The target was the excisionase from transposon Tn916: MTDTTINEISTAPVCVNRKEFMKILGCGQYTADKIARQSGARVEIGRRVLIYMPKVNQYLSDVTNLK

The starting binder was this nanobody, numbered sequentially along its chain: QWQLVESGGGLVQAGGSLRLSCTASGFTSNIIMMGWYRQTAGNEREWVAFIYKNGYTSYADSVKGRFTISRDNAKNTVYLQMNSLKPEDTAVYYCAAFRVSISGGDVTFEAYWGQGTPVTVSS

A model of the two together, with the target as the first chain:
Amino acid sequence: MTDTTINEISTAPVCVNRKEFMKILGCGQYTADKIARQSGARVEIGRRVLIYMPKVNQYLSDVTNLK
Amino acid sequence: QWQLVESGGGLVQAGGSLRLSCTASGFTSNIIMMGWYRQTAGNEREWVAFIYKNGYTSYADSVKGRFTISRDNAKNTVYLQMNSLKPEDTAVYYCAAFRVSISGGDVTFEAYWGQGTPVTVSS
Repeated sequence: MTDTTINEISTAPVCVNRKEFMKILGCGQYTADKIARQSGARVEIGRRVLIYMPKVNQYLSDVTNLK
Repeated sequence: QWQLVESGGGLVQAGGSLRLSCTASGFTSNIIMMGWYRQTAGNEREWVAFIYKNGYTSYADSVKGRFTISRDNAKNTVYLQMNSLKPEDTAVYYCAAFRVSISGGDVTFEAYWGQGTPVTVSS
């Protein structure tokens, strides 16, 4: 098994920076930062902030206030 | 009024393909994501695929490599291309849209659901 998992990783970025996250959501910095914090997706490595997208997906998939 | 209208469900043999469509009308602002969920009898709805406002997509592990979500922004329509279908994919498929708002300093989400389109995959 030489390279099957690499294709899946390359098509679904795992971490994005804050600017990219704002573009993904189509919202301003304040709202994006709130979502990152509320989902638990915010990852700090030194002084860098990244958003772990699988955690955002899980948070949204589990939202219980559904109509 | 909000409307999410699914279509494209039906009966298909294992290994086959279906394409679901979801057209949204009567929109208010601030939809951040649209996606697909599915539900089998006696179980909770499970997510299948999301497409975010800028086109970023995410998939549940069980459908990766077989399903593709896409969007036509001009038609306010989201598609789910389902390939290599298995009997385990049998479910009612629901389109969902998520709106975000801020209340009291916190972000809240409102989920909007279609009525569902049944998909049956026979062995």

All structures and binding effects described here came from computation, not from experiment.

The first mutant, Y52S, changed a CDR2 tyrosine that lay against the target's I24, L25, M53 and L60 and hydrogen-bonded to its N57. The predicted outcome was a loss of affinity relative to the parent, meaning the best design so far. No reliable bound structure emerged, but serine was probably too small to cover that hydrophobic patch or reach N57.

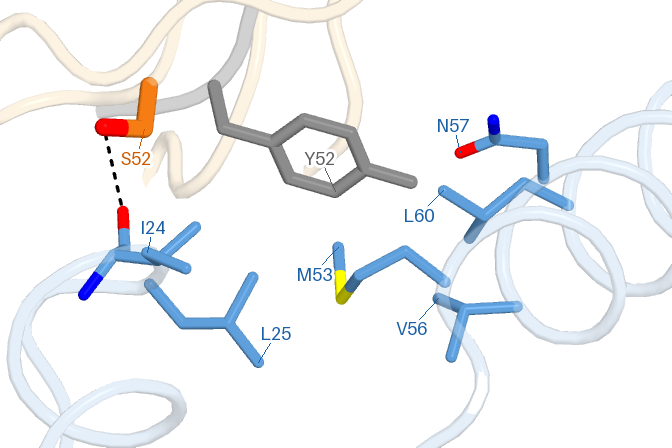
Y52S, with the old side chain in gray, the new one in orange, and target residues I24, L25, M53, N57 and L60 in blue. The close-ups each come from a single predicted structure, whose polar contacts are dashed; the description keeps to bonds found in a majority of the models.

S58D replaced a CDR2 serine that also hydrogen-bonded to the target's N57. Against the parent, it was predicted to bind more weakly. The mutant could not be placed on the target with confidence. One possible reason was the cost of stripping water from a negative charge at the interface.

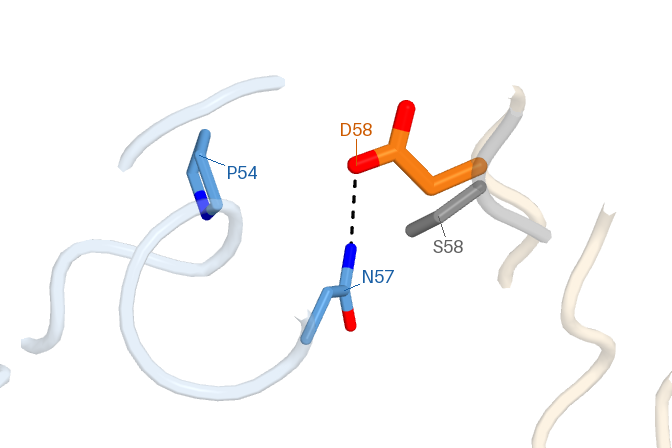
S58D beside target residues P54 and N57.

F50T altered a CDR2 phenylalanine that rested on N57, L60 and S61 of a target helix. The bottom line was poorer predicted binding. How the mutant would sit remained uncertain, though a short threonine seemed unlikely to span the helix surface as the ring had.

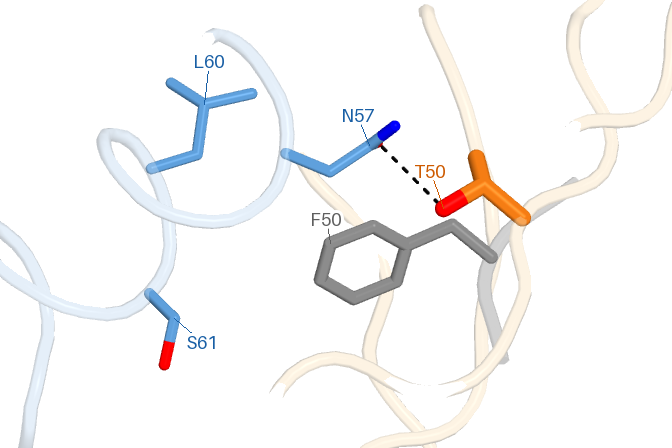
F50T with the target's N57, L60 and S61.

In CDR3, V107W changed a valine that touched the target's K34 and I35 and made a backbone hydrogen bond to its Q38. The computed result was a drop in affinity. There was no trustworthy model of the complex, but tryptophan may have been too bulky for a spot where the loop ran close to the helix.

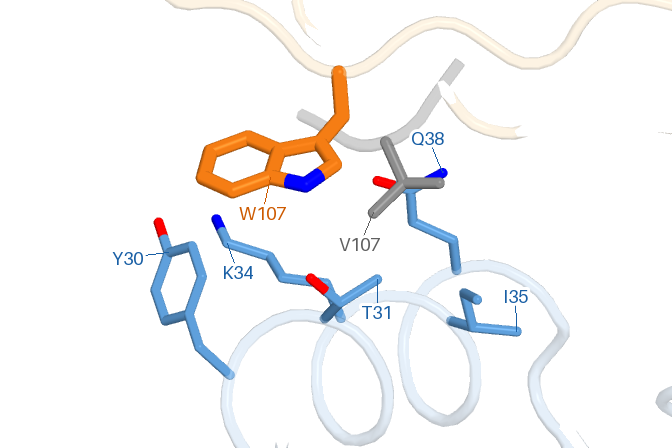
V107W laid onto the parent's pose, with target residues Y30, T31, K34, I35 and Q38.

S58M put methionine in place of the serine bonded to the target's N57. Mutant and parent were predicted to be about equivalent, so the starting design stayed. Methionine gave up the hydrogen bond and leaned on the target's M53, P54 and N57. Elsewhere, hydrogen bonds formed from binder Y37 to target S61 and from the backbone of binder G105 to target Y30. These gains may have roughly paid for the lost bond.

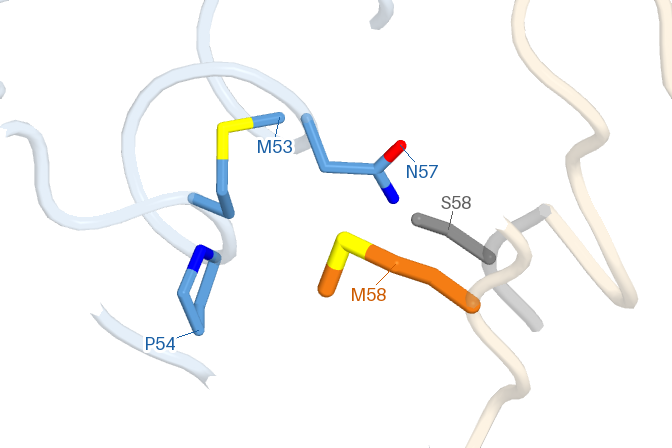
S58M next to target residues M53, P54 and N57.

S58E swapped the same serine, the partner of target N57, for glutamate. It came down to poorer predicted binding, with no dependable bound arrangement. Since the similarly sized methionine had been tolerated and aspartate had not, charge was a likelier culprit than length.

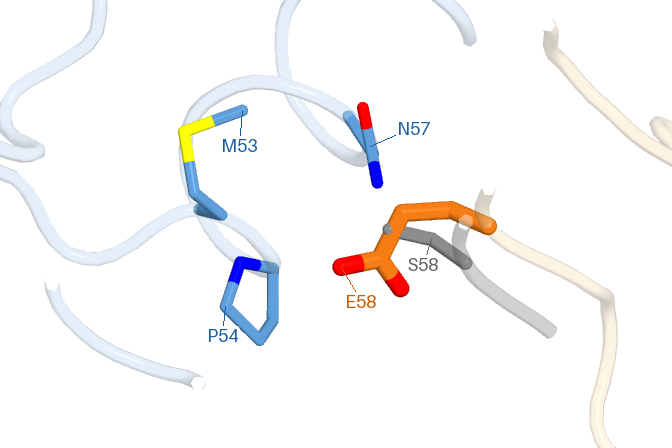
S58E with the target's M53, P54 and N57.

Y52F removed only the hydroxyl from the tyrosine that covered the target's I24, L25, M53 and L60 and bonded to N57. The prediction was a loss of affinity, and the binding mode was left unresolved. The ring alone was apparently not enough, which suggested that the hydroxyl's hydrogen bond helped hold this part of the interface together.

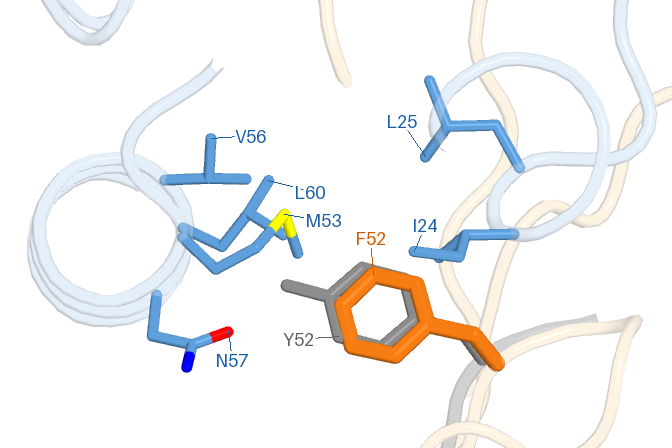
Y52F among target residues I24, L25, M53, V56, N57 and L60.

F109V shrank a CDR3 phenylalanine that pressed against the target's I35, Y59 and L60. Compared with the parent, predicted binding was far stronger, and this mutant became the new parent. Valine kept only the contact with I35, while the backbone of binder G105 gained a hydrogen bond to target Y30. That bond had also appeared in S58M without a net benefit, so the contacts did not fully explain the gain. Perhaps the ring had crowded the interface, and a smaller hydrophobic group let CDR3 settle more comfortably.

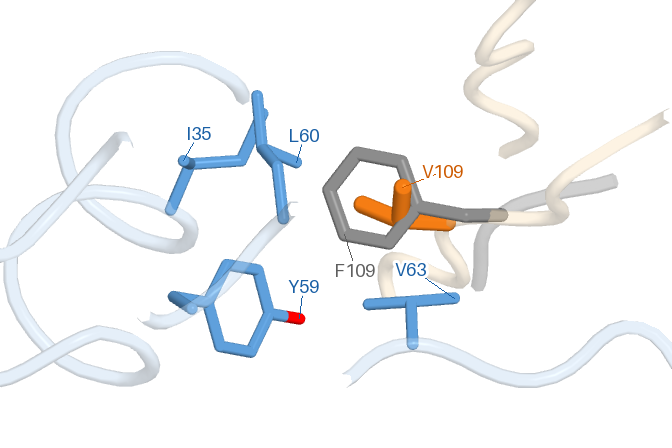
F109V with target residues I35, Y59, L60 and V63.

On that background, V107E replaced a valine that now sat against the target's Y30, T31 and K34. The upshot was much poorer predicted binding. Glutamate still touched Y30 and T31, hydrogen-bonded to T31 and made a backbone hydrogen bond to K34, but binder G105 lost its bond to Y30. The new polar contacts probably could not repay the cost of tucking a charge against the helix and shifting the loop.

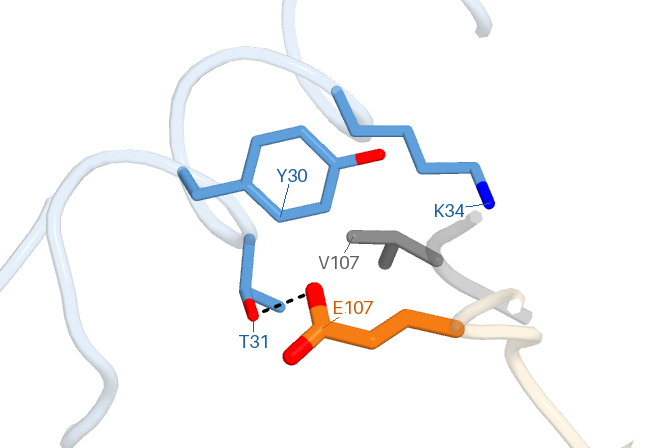
V107E, with the old binder laid onto the new pose, near target residues Y30, T31 and K34.

M33V shortened a CDR1 methionine that contacted the target's L60. The predicted outcome was a gain of affinity, and the mutation joined F109V in the parent. Valine still reached L60, and binder F98 picked up a contact with target T64. The binder's Y37 moved its hydrogen bond from the backbone of target L60 to S61, while its W47 lost touch with S61. A compact, less flexible side chain may have let this face of the nanobody seat better along the helix.

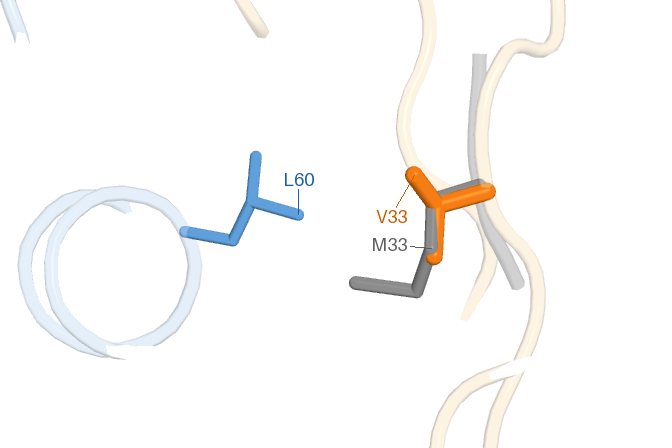
M33V beside the target's L60.

V107H changed the valine that, in this parent, touched the target's Y30, T31, K34 and I35 and bonded through its backbone to Q38. Set against the parent, it was predicted to be far weaker. Histidine made no lasting contact with the target, binder G105 lost its bond to target Y30, and the contact changes that had come with M33V were reversed. As with tryptophan and glutamate, a larger, more polar residue seemed a poor fit where valine had nestled.

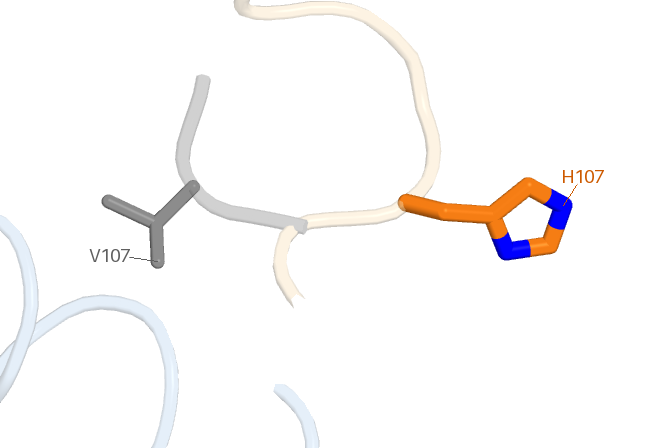
V107H, with the old binder laid onto the new pose and no target residue near enough to draw.

G55R put arginine at a CDR2 glycine that had no consistent contact with the target. The bottom line was much poorer predicted binding. Arginine found no stable partner either, and binder Y37 lost both its packing and its hydrogen bond with target S61. Local contacts did not explain the result. Glycine can adopt backbone angles that other residues resist, so it may have been needed to shape the CDR2 turn.

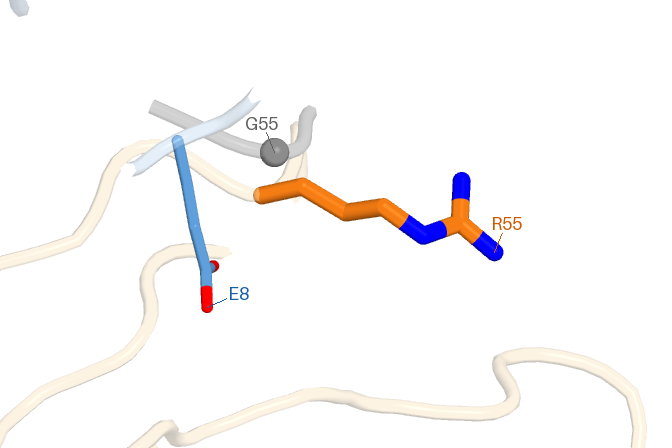
G55R with target residue E8.

S58G stripped away the serine side chain that bonded to the target's N57. The computed effect was a loss of affinity. Glycine only grazed N57, and the hydrogen bond from binder Y37 to target S61 disappeared too. Unlike methionine, glycine presumably offered nothing to make up for the missing hydroxyl.

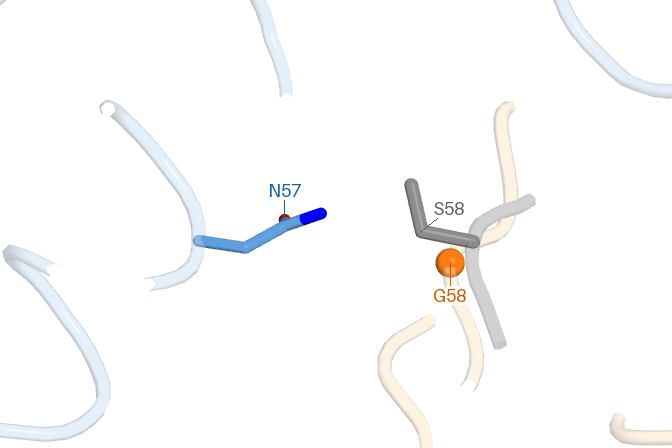
S58G next to the target's N57.

G105P stiffened CDR3 at a glycine whose backbone hydrogen-bonded to the target's Y30. Its predicted binding was about level with that of the parent, which was retained. Proline preserved the bond, and binder V109 gained a contact with target I35 that it lacked in the current parent. The loop apparently did not need glycine's flexibility here.

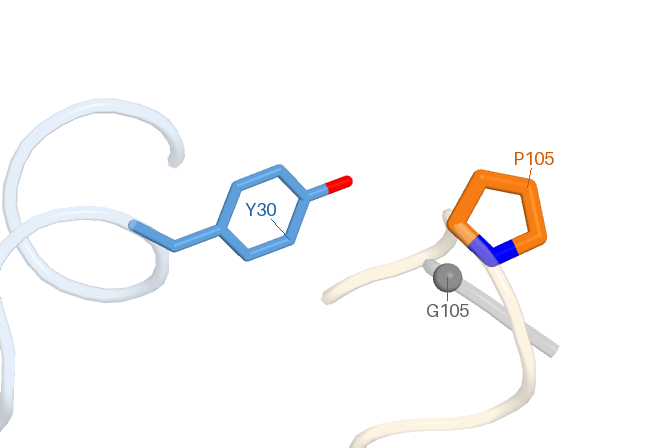
G105P beside target residue Y30.

G105I placed isoleucine at the same glycine, the backbone partner of target Y30. The verdict was poorer predicted binding. As with proline, the bond survived and binder V109 touched target I35, so the contacts did not tell the two mutants apart. A bulky, branched side chain may have strained the loop without adding any packing of its own.

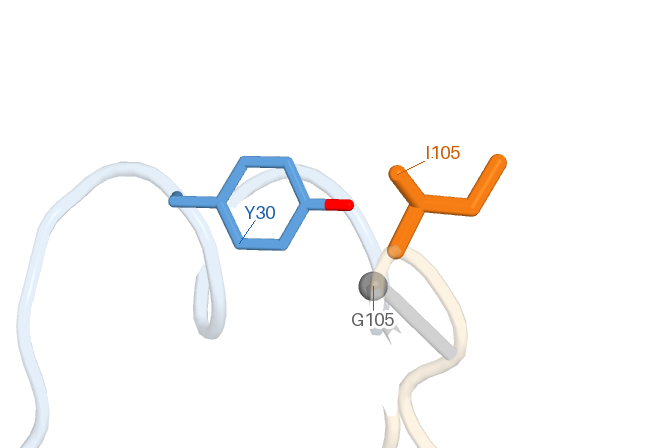
G105I with the target's Y30.

Y52I replaced the tyrosine that by now covered the target's I24, L25, M53, V56 and L60 while still bonding to N57. The predicted outcome was a large loss of affinity, and no convincing complex was found. Together with serine and phenylalanine, isoleucine suggested that this site needed both a broad ring and a hydroxyl at its tip.

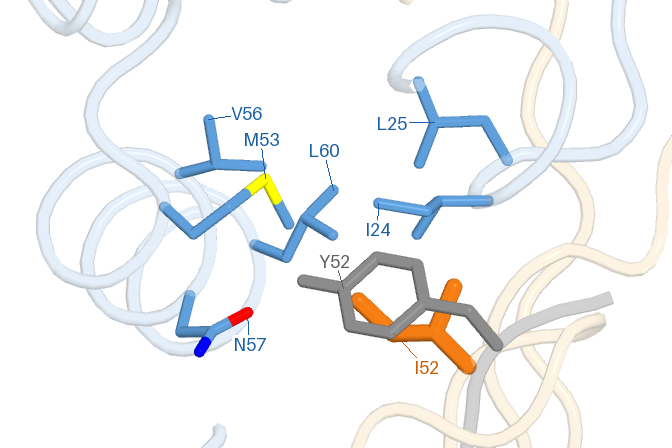
Y52I among target residues I24, L25, M53, V56, N57 and L60.

Y56M changed a CDR2 tyrosine that lay across the target's A12, P13, I24 and M53 and hydrogen-bonded to the backbone of P13. Next to the parent, it was modelled as the weaker binder. Methionine held on to I24 alone. The binder's Y52 also lost contact with target V56, although its V109 reached target I35. A flexible chain with no hydroxyl probably could not bridge the target's loop and helices as tyrosine had.

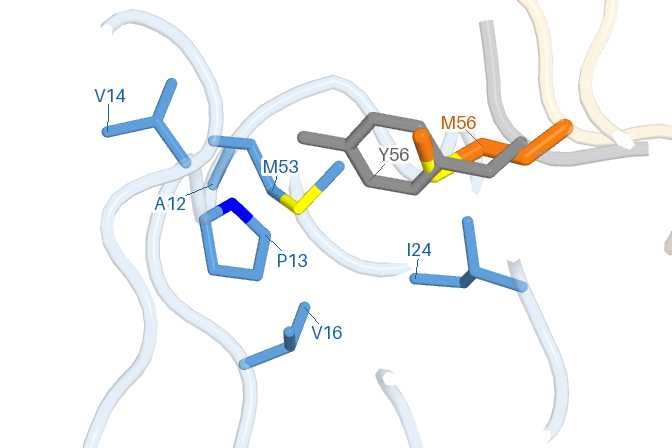
Y56M with target residues A12, P13, V14, V16, I24 and M53.

The best design of the series carried M33V and F109V, and it was predicted to bind far better than the start, with a confidently modelled interface. Its sequence was: QWQLVESGGGLVQAGGSLRLSCTASGFTSNIIVMGWYRQTAGNEREWVAFIYKNGYTSYADSVKGRFTISRDNAKNTVYLQMNSLKPEDTAVYYCAAFRVSISGGDVTVEAYWGQGTPVTVSS

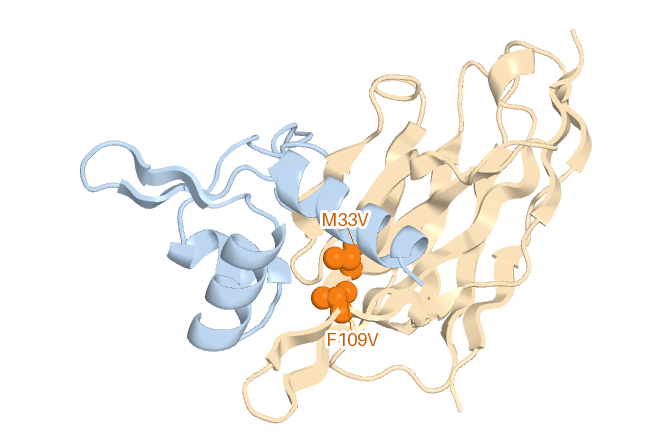
The whole final complex, with the target in pale blue, the binder in pale orange and the side chains that differ from the start as orange spheres.

Overall, the predictions favored an aromatic CDR2 spread over the target's I24, L25, M53 and L60, with hydrogen bonds to its N57. On the binder, that meant tyrosine at 52, with both ring and hydroxyl, supported by F50 and Y56. The backbones of binder K53 and N54 also bonded to target I24, though neither position was varied. Binder position 58 did best with either serine's hydrogen bond or methionine's packing, and position 55 preferred glycine to arginine.

Elsewhere on the binder, the predictions favored compact hydrophobic side chains: valine at 33 against target L60, at 107 along the target helix from Y30 to Q38, and at 109 near target Y59. Position 105 worked through its backbone and accepted glycine or proline. The changes to avoid were trimming the CDR2 aromatics, placing an acid or glycine at 58, adding isoleucine at 105, and putting bulky or charged residues at 107.